Reshaping a minibinder against 5'-3'-deoxyribonucleotidase

The surface that this binder covers on 5'-3'-deoxyribonucleotidase has two neighboring patches. One is a stretch of helices and loops where a histidine and a tryptophan sit among small and acidic side chains. The other is rich in positive charge. A 68-residue minibinder lays its two helices across the site.

Target sequence: MLKIAIDMDEVMADPIGKFIELYNRDCELQLTLEALHGKEVHEAVPAEHSAKVWEYINAEGFFRDLQVIPDSQEVIKALTQKYEVFIVSAGMEFRNSLIDKFDWLQDHFPFIGWQNYVLCGDKSIIGADIMIDDRIKNLRTFSGERKLLFTSTHNVHITEFERVNTWKEVAEKLL

Starting binder: GERERRRRELNVEIDKAAKRAFQLWDALEDRKENGVSDDDDETRELRRQYREVNRELDALFQERRRLQ

Folding the sequences together gives this model.
Amino acid sequence: MLKIAIDMDEVMADPIGKFIELYNRDCELQLTLEALHGKEVHEAVPAEHSAKVWEYINAEGFFRDLQVIPDSQEVIKALTQKYEVFIVSAGMEFRNSLIDKFDWLQDHFPFIGWQNYVLCGDKSIIGADIMIDDRIKNLRTFSGERKLLFTSTHNVHITEFERVNTWKEVAEKLL
Amino acid sequence: GERERRRRELNVEIDKAAKRAFQLWDALEDRKENGVSDDDDETRELRRQYREVNRELDALFQERRRLQ
Repeated sequence: MLKIAIDMDEVMADPIGKFIELYNRDCELQLTLEALHGKEVHEAVPAEHSAKVWEYINAEGFFRDLQVIPDSQEVIKALTQKYEVFIVSAGMEFRNSLIDKFDWLQDHFPFIGWQNYVLCGDKSIIGADIMIDDRIKNLRTFSGERKLLFTSTHNVHITEFERVNTWKEVAEKLL
Repeated sequence: GERERRRRELNVEIDKAAKRAFQLWDALEDRKENGVSDDDDETRELRRQYREVNRELDALFQERRRLQ
């Protein structure tokens, strides 16, 4: 079986949606997804809110209850029947996220065992055939033949890689 | 009072440290995107500073929680 490396954040789980919800609630603002196009979250808010951005993403529990990206559960389950699927997350710099991400994957993707979780700092050592990731840095260093850029707010203007906008598009290409 | 003054000082310190953390993060991401080796001396120093500022933020947030 060919191996697929699938990114978690902004591919399977929606940290952007949770950040917007918390930020708009606490700052009484109406930050939108459109305002984040082509930007990192900390670039889209006033500089005096940098502490708030940092605090949200580093808080215990931030990653524990993220919404699932639409159709990801059904499509990834189907992928496990044709491919060996690994979940690869570069979450080591947010140490409070590790247990949250593990538990979140167990809850929402129970058909993928922990043996196929890769929590790492550097994805360039991953030896798979296909990568699905929202970050061009990871796709550029990936050694496998097929590289799919999954659409996220920060990457909407990137043209370098084969793009998928939804899990339905992933299914069309890989199933 | 003294407690309220320390809280204001902590917020200023936290704000400065968070800005620095994102500046370091942006610099590290840019170097990765441009293919600079992780073994590069400047990249290693930036990573060290990033770890240091993260530890500083953890300590500052912990102190602020104790002042609530």

The first patch runs from the target's E40 to E55, including H42 and W54, and the second comprises R135, I136, K137 and R140. Every structure and binding verdict here comes from computation rather than experiment. Each variant is built from the best design so far, the incumbent, and compared with it. Substitutions are always in the binder, and the residues they contact belong to the target.

We begin with E to Y at position 33 and L to I at position 57. E33, on the first helix, rests against the target's I136 and makes a backbone hydrogen bond with R140, while L57, on the second, leans on W54. Edited this way, the binder is predicted to bind less strongly. The model cannot place it reliably, so there are no new contacts to explain why.

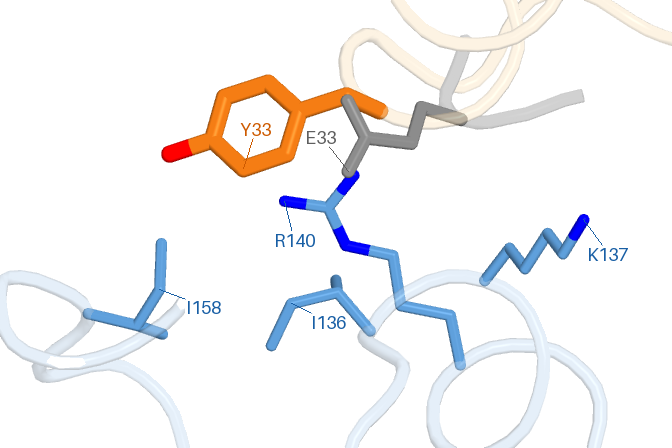
E to Y at position 33 near the target's I136, K137 and R140, with the old side chain gray, the new one orange and target residues blue. Here and below, any dashes link polar atoms that lie close in one sampled model; the text counts only contacts that most of the models share.

Next come F to W at position 22, E to V at 29 and D to E at 58. F22 nestles among the target's H42, S50, V53 and W54, while E29 and D58 form salt bridges with K137 and R95. This variant is expected to lose affinity, and its placement is uncertain. Tryptophan may crowd the space that phenylalanine fills, and valine cannot form a salt bridge.

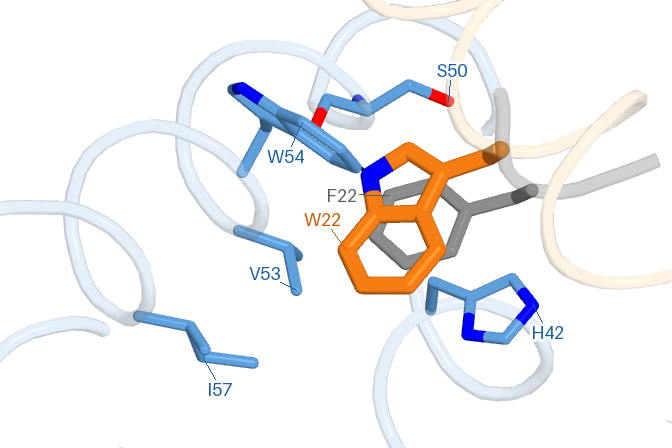
F to W at position 22, with the target's H42, S50, V53 and W54.

Another variant combines D to F at position 15, A to L at 18 and K to R at 19. D15 grazes the target's E48 and A51, A18 sits against S50 and A51, and K19 lies along A47. The computed verdict is strongly detrimental. No dependable binding position emerges, perhaps because larger side chains hold the helix away from a surface that alanine lets it approach.

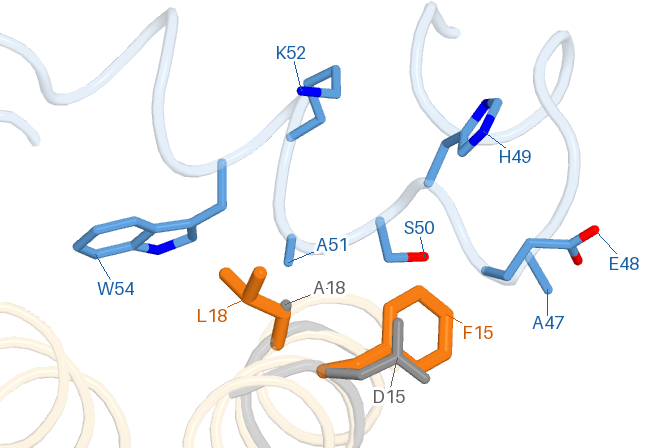
A to L at position 18 and D to F at 15, overlaid on the earlier design's pose near the target's A47, E48, S50 and A51.

K to F at position 19 with F to L at 22 alters both the contact with the target's A47 and the ring between H42 and W54. The pair is likely detrimental to predicted binding. The modelled complex is unreliable, though leucine plausibly fits less well than a flat ring.

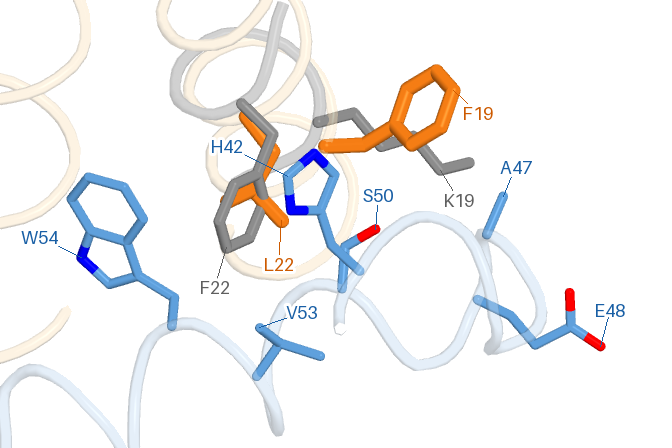
F to L at position 22 and K to F at 19, with the target's H42, A47 and W54.

Now take A to G at position 21, E to S at 33 and R to Y at 64. A21 touches the target's W54, E33 meets I136 and R140, and R64 pairs with E55. With these substitutions, the binder should bind more weakly, by the model's estimate. Its position is unresolved. Glycine tends to loosen helices and tyrosine gives up a charge pair, so either could contribute.

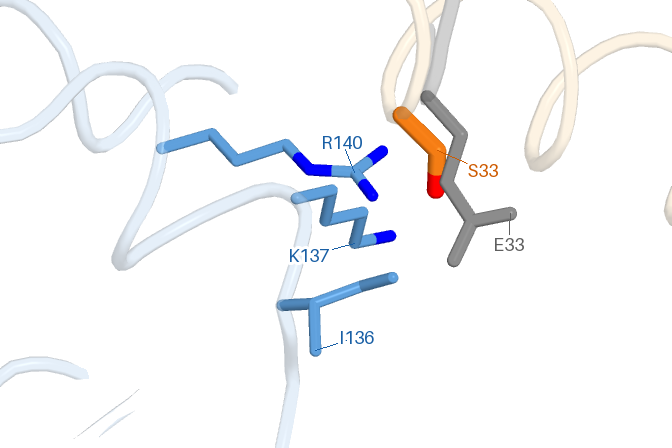
E to S at position 33, with the target's I136, K137 and R140.

K to M at position 19 and F to M at 22 put flexible, nonpolar chains in place of the residues touching the target's A47 and the H42 to W54 cluster. The variant is predicted to lose a great deal of affinity. It finds no convincing fit, suggesting that greasiness alone is insufficient here.

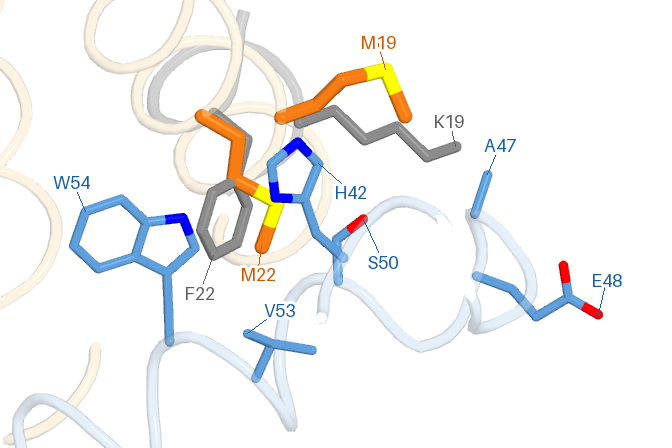
F to M at position 22 and K to M at 19, with the target's H42, A47 and W54.

D to V at position 15, F to L at 22 and E to Q at 33 span the first helix, from a glancing contact with the target's E48 and A51, through the cluster around W54, to I136 and R140. The modelled verdict is detrimental. Without a trustworthy complex, the loss cannot be traced, though the missing ring is again a suspect.

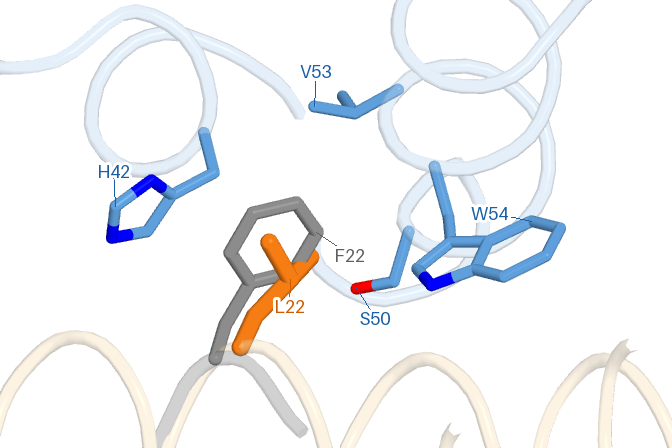
F to L at position 22, with the target's H42, S50, V53 and W54.

The next pair is K to Q at position 32 and E to N at 33. K32 lies against the target's K137, and E33 against I136, with its backbone bond to R140. Relative to the incumbent, this is predicted to be beneficial. Q32 adds a hydrogen bond to K137, N33 preserves the old contacts, and the binder's E29 gains a salt bridge with R135. Removing a positive charge beside the target's lysine probably helps. Both substitutions carry forward in the new incumbent.

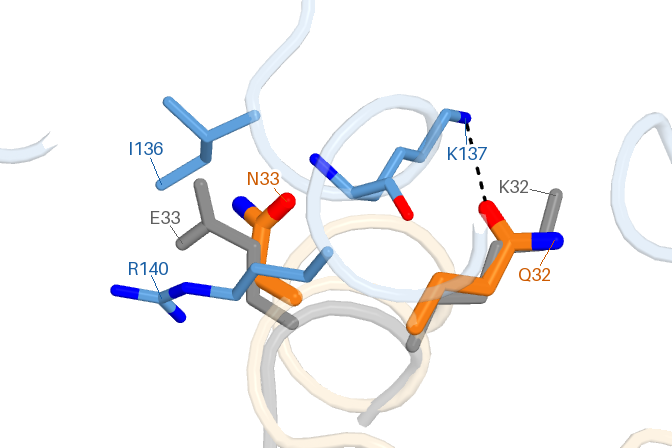
E to N at position 33 and K to Q at 32, with the target's I136, K137 and R140.

Then come E to V at position 29, D to P at 38 and F to L at 61. E29 bridges the target's R135 and K137, D38 sits in a loop near the like-charged D122, and F61 covers W54 and E55. So edited, the binder is expected to bind far less strongly. V29 and P38 make no lasting contact, and L61 reaches only E55. Losing the salt bridges and the ring against W54 probably outweighs any relief from repulsion.

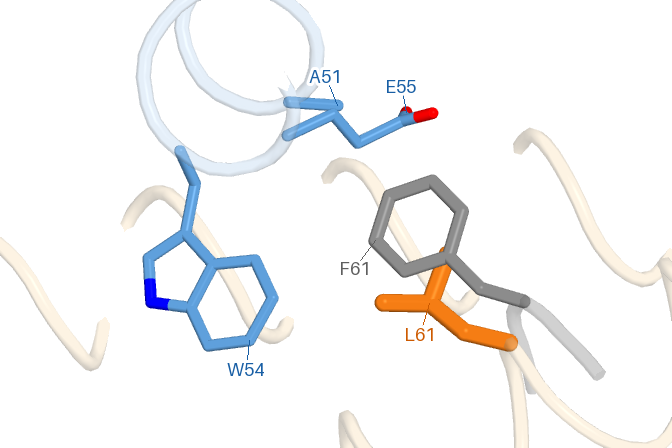
F to L at position 61, with the target's A51, W54 and E55.

N to A at position 54 and R to Y at 65 change one residue touching the target's W54 and another without a consistent partner. This variant is predicted to keep about the same affinity. A54 still touches W54 and Y65 stays unengaged, which fits the result. The incumbent stays.

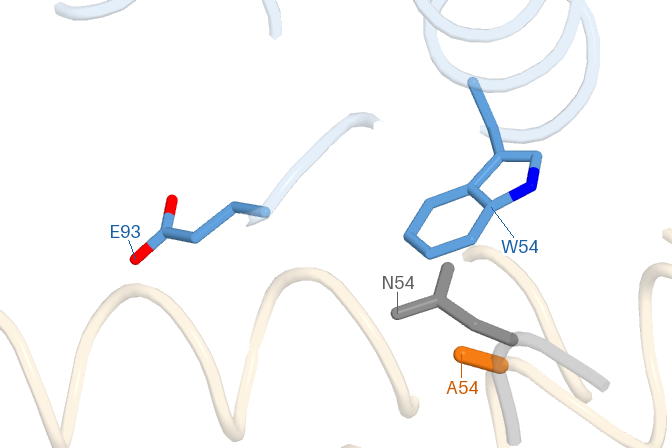
N to A at binder position 54, with the target's W54 and E93.

Consider D to K at position 15, E to Y at 29 and Q to Y at 32. D15 skims the target's E48 and A51, E29 pairs with R135 and K137, and Q32 hydrogen bonds to K137. The computed verdict is heavily detrimental. The binder has no well-defined placement, possibly because bulky tyrosines replace an acid and an amide suited to the positive patch.

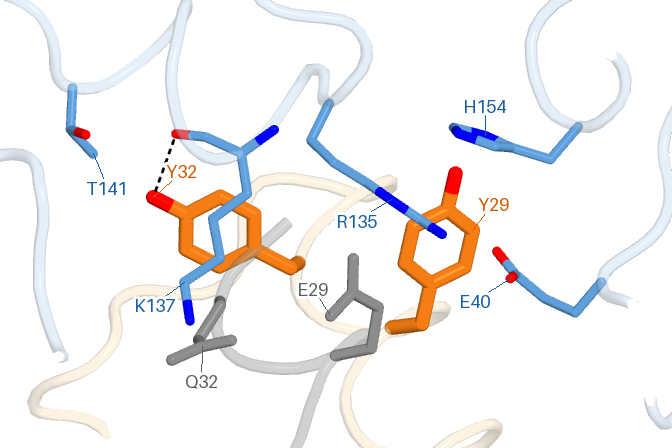
E to Y at position 29 and Q to Y at 32, with the target's E40, R135 and K137.

The following variant has F to Q at position 22, D to T at 26 and D to N at 58. F22 fills its usual cluster, D26 hydrogen bonds to the target's H42, and D58 now lacks a stable partner. The model rates the set as detrimental. Q22 touches H42 and hydrogen bonds to S50 but leaves V53 and W54. T26 only brushes H42, and the binder's N58 grazes the target's N58 and N96. Other binder residues move onto W54, while K19 loses A47 and E29 loses R135. The new contacts apparently fail to repay these losses.

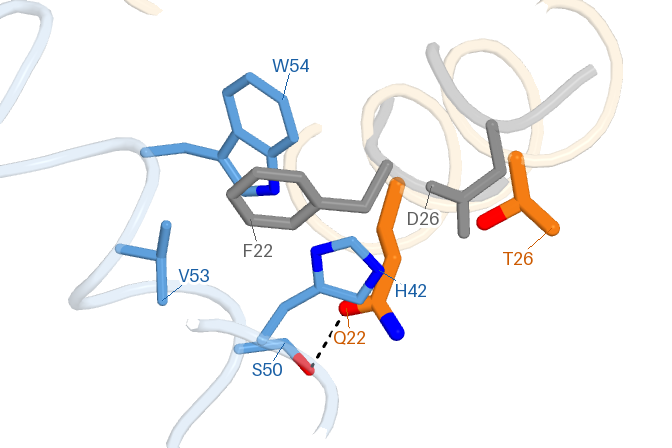
F to Q at position 22 and D to T at 26, with the target's H42, S50, V53 and W54.

K to E at position 19 and W to Y at 25 replace residues lying against the target's A47 and against E40 and H42, respectively. With this pair, the binder is predicted to bind less strongly. E19 only skims A47 and S50, and Y25 keeps H42 but loses E40, although the binder's D58 regains its bridge to R95. Glutamate may be unwelcome near the target's acidic E48.

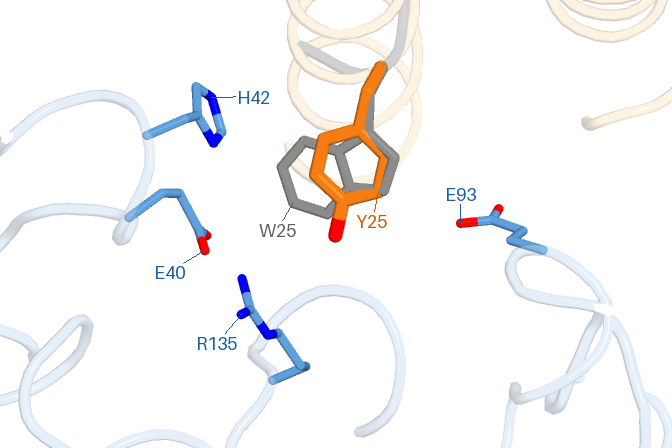
W to Y at position 25, with the target's E40 and H42.

W to Y at position 25 appears again, with D to R at 30 and V to T at 53. Of the old residues, only W25 holds the target, at E40 and H42. This variant is expected to gain affinity. Y25 touches H42, while R30 and T53 stay off the target, so contacts do not explain the gain. The result does point toward E19 as the previous variant's problem. All three substitutions join the incumbent.

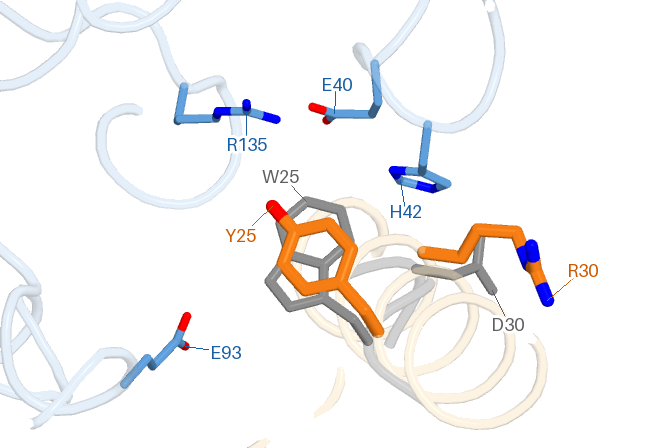
W to Y at position 25 and D to R at 30, with the target's E40, H42, E93 and R135.

K to E at position 19 is now paired with Q to A at 62. K19 rests on the target's A47, and Q62 has no regular partner. The predicted verdict is detrimental. E19 again makes only fleeting contact with A47 and S50. The binder's A21 and Y50 pick up W54, but its N54 loses a hydrogen bond there. Both variants with E19 suggest that an acid suits this position poorly.

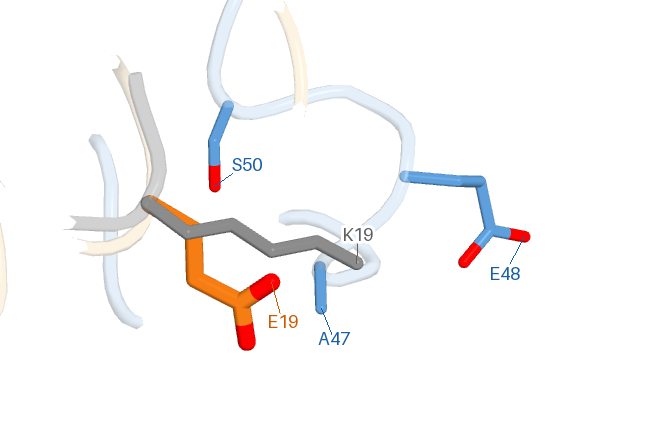
K to E at position 19, with the target's A47, E48 and S50.

Next are F to L at position 22 and N to Q at 34. F22 now contacts the target's I57 as well as H42, S50, V53 and W54, whereas N34 just brushes R140. In the model, this is highly detrimental to binding, and no reliable complex forms. Since the other substitution is mild and peripheral, losing phenylalanine is the likelier cause.

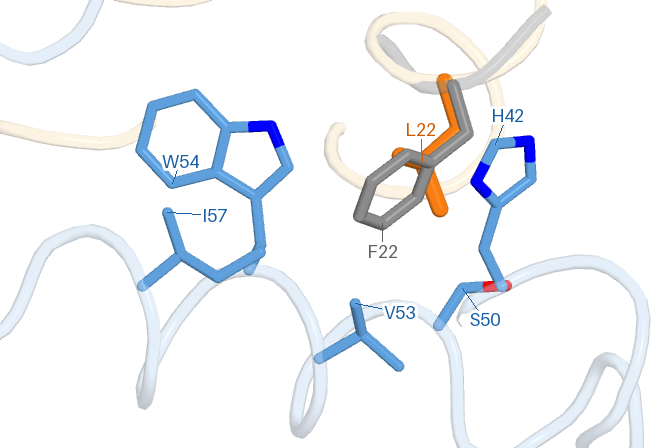
F to L at position 22, with the target's H42, S50, V53, W54 and I57.

Y to E at position 25 and N to D at 33 put acids in place of the ring on the target's H42 and the amide beside I136 and R140. Edited thus, the binder is predicted to bind much less strongly. D33 forms a salt bridge with R140 but gives up the old contacts, and E25 disengages. The binder's D26 loses packing against H42, and E29 and Q32 loosen their hold on K137. The new bridge seems unable to offset this wider disruption.

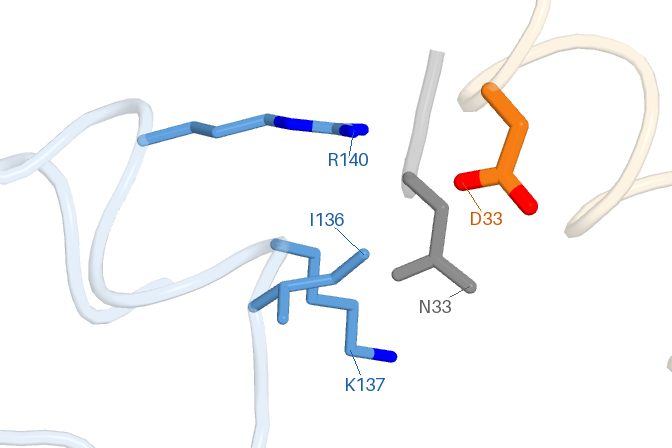
N to D at position 33, with the target's I136, K137 and R140.

Another variant makes R to K at position 64 and R to Y at 65. R64 forms a salt bridge with the target's E55, and R65 has no persistent contact. It is expected to gain affinity. K64 lets go of E55, and Y65 hydrogen bonds to it instead. Y65 made no such bond in the earlier neutral variant, so it may depend on arginine leaving position 64. Both substitutions are kept.

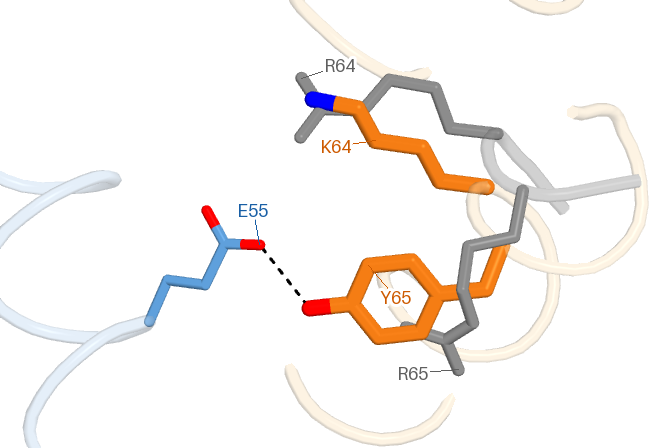
R to Y at position 65 and R to K at 64, with the target's E55.

This is the best design overall, predicted to bind far better than the start and with a confidently modelled interface. It carries Y25, R30, Q32, N33, T53, K64 and Y65.

Final binder: GERERRRRELNVEIDKAAKRAFQLYDALERRQNNGVSDDDDETRELRRQYRETNRELDALFQEKYRLQ

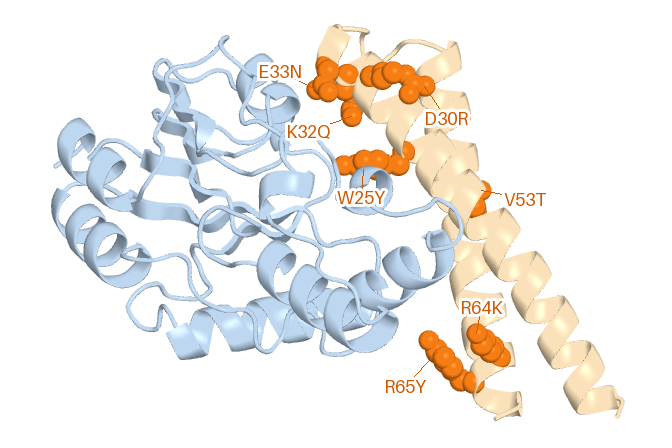
The final complex, with the target pale blue, the binder pale orange and side chains that differ from the start as orange spheres.

Substitutions always came in groups, so the preferences of single positions are inferences. On the first patch, the predictions favor phenylalanine at binder position 22, among the target's H42, S50, V53 and W54, since every variant replacing it fares worse. They also favor a small residue at 18, lysine at 19, and an aromatic ring at 25 with aspartate at 26 against H42. On the second helix, L57 and F61 cover the target's W54, and Y65 alongside K64 offers a hydrogen bond to E55.

On the positive patch, the predictions favor glutamate at binder position 29 to pair with the target's R135 and K137, followed by neutral amides, glutamine at 32 and asparagine at 33. They argue against acids at 19 or 25, extra bulk around 15 and 18, and trading established packing for an isolated salt bridge.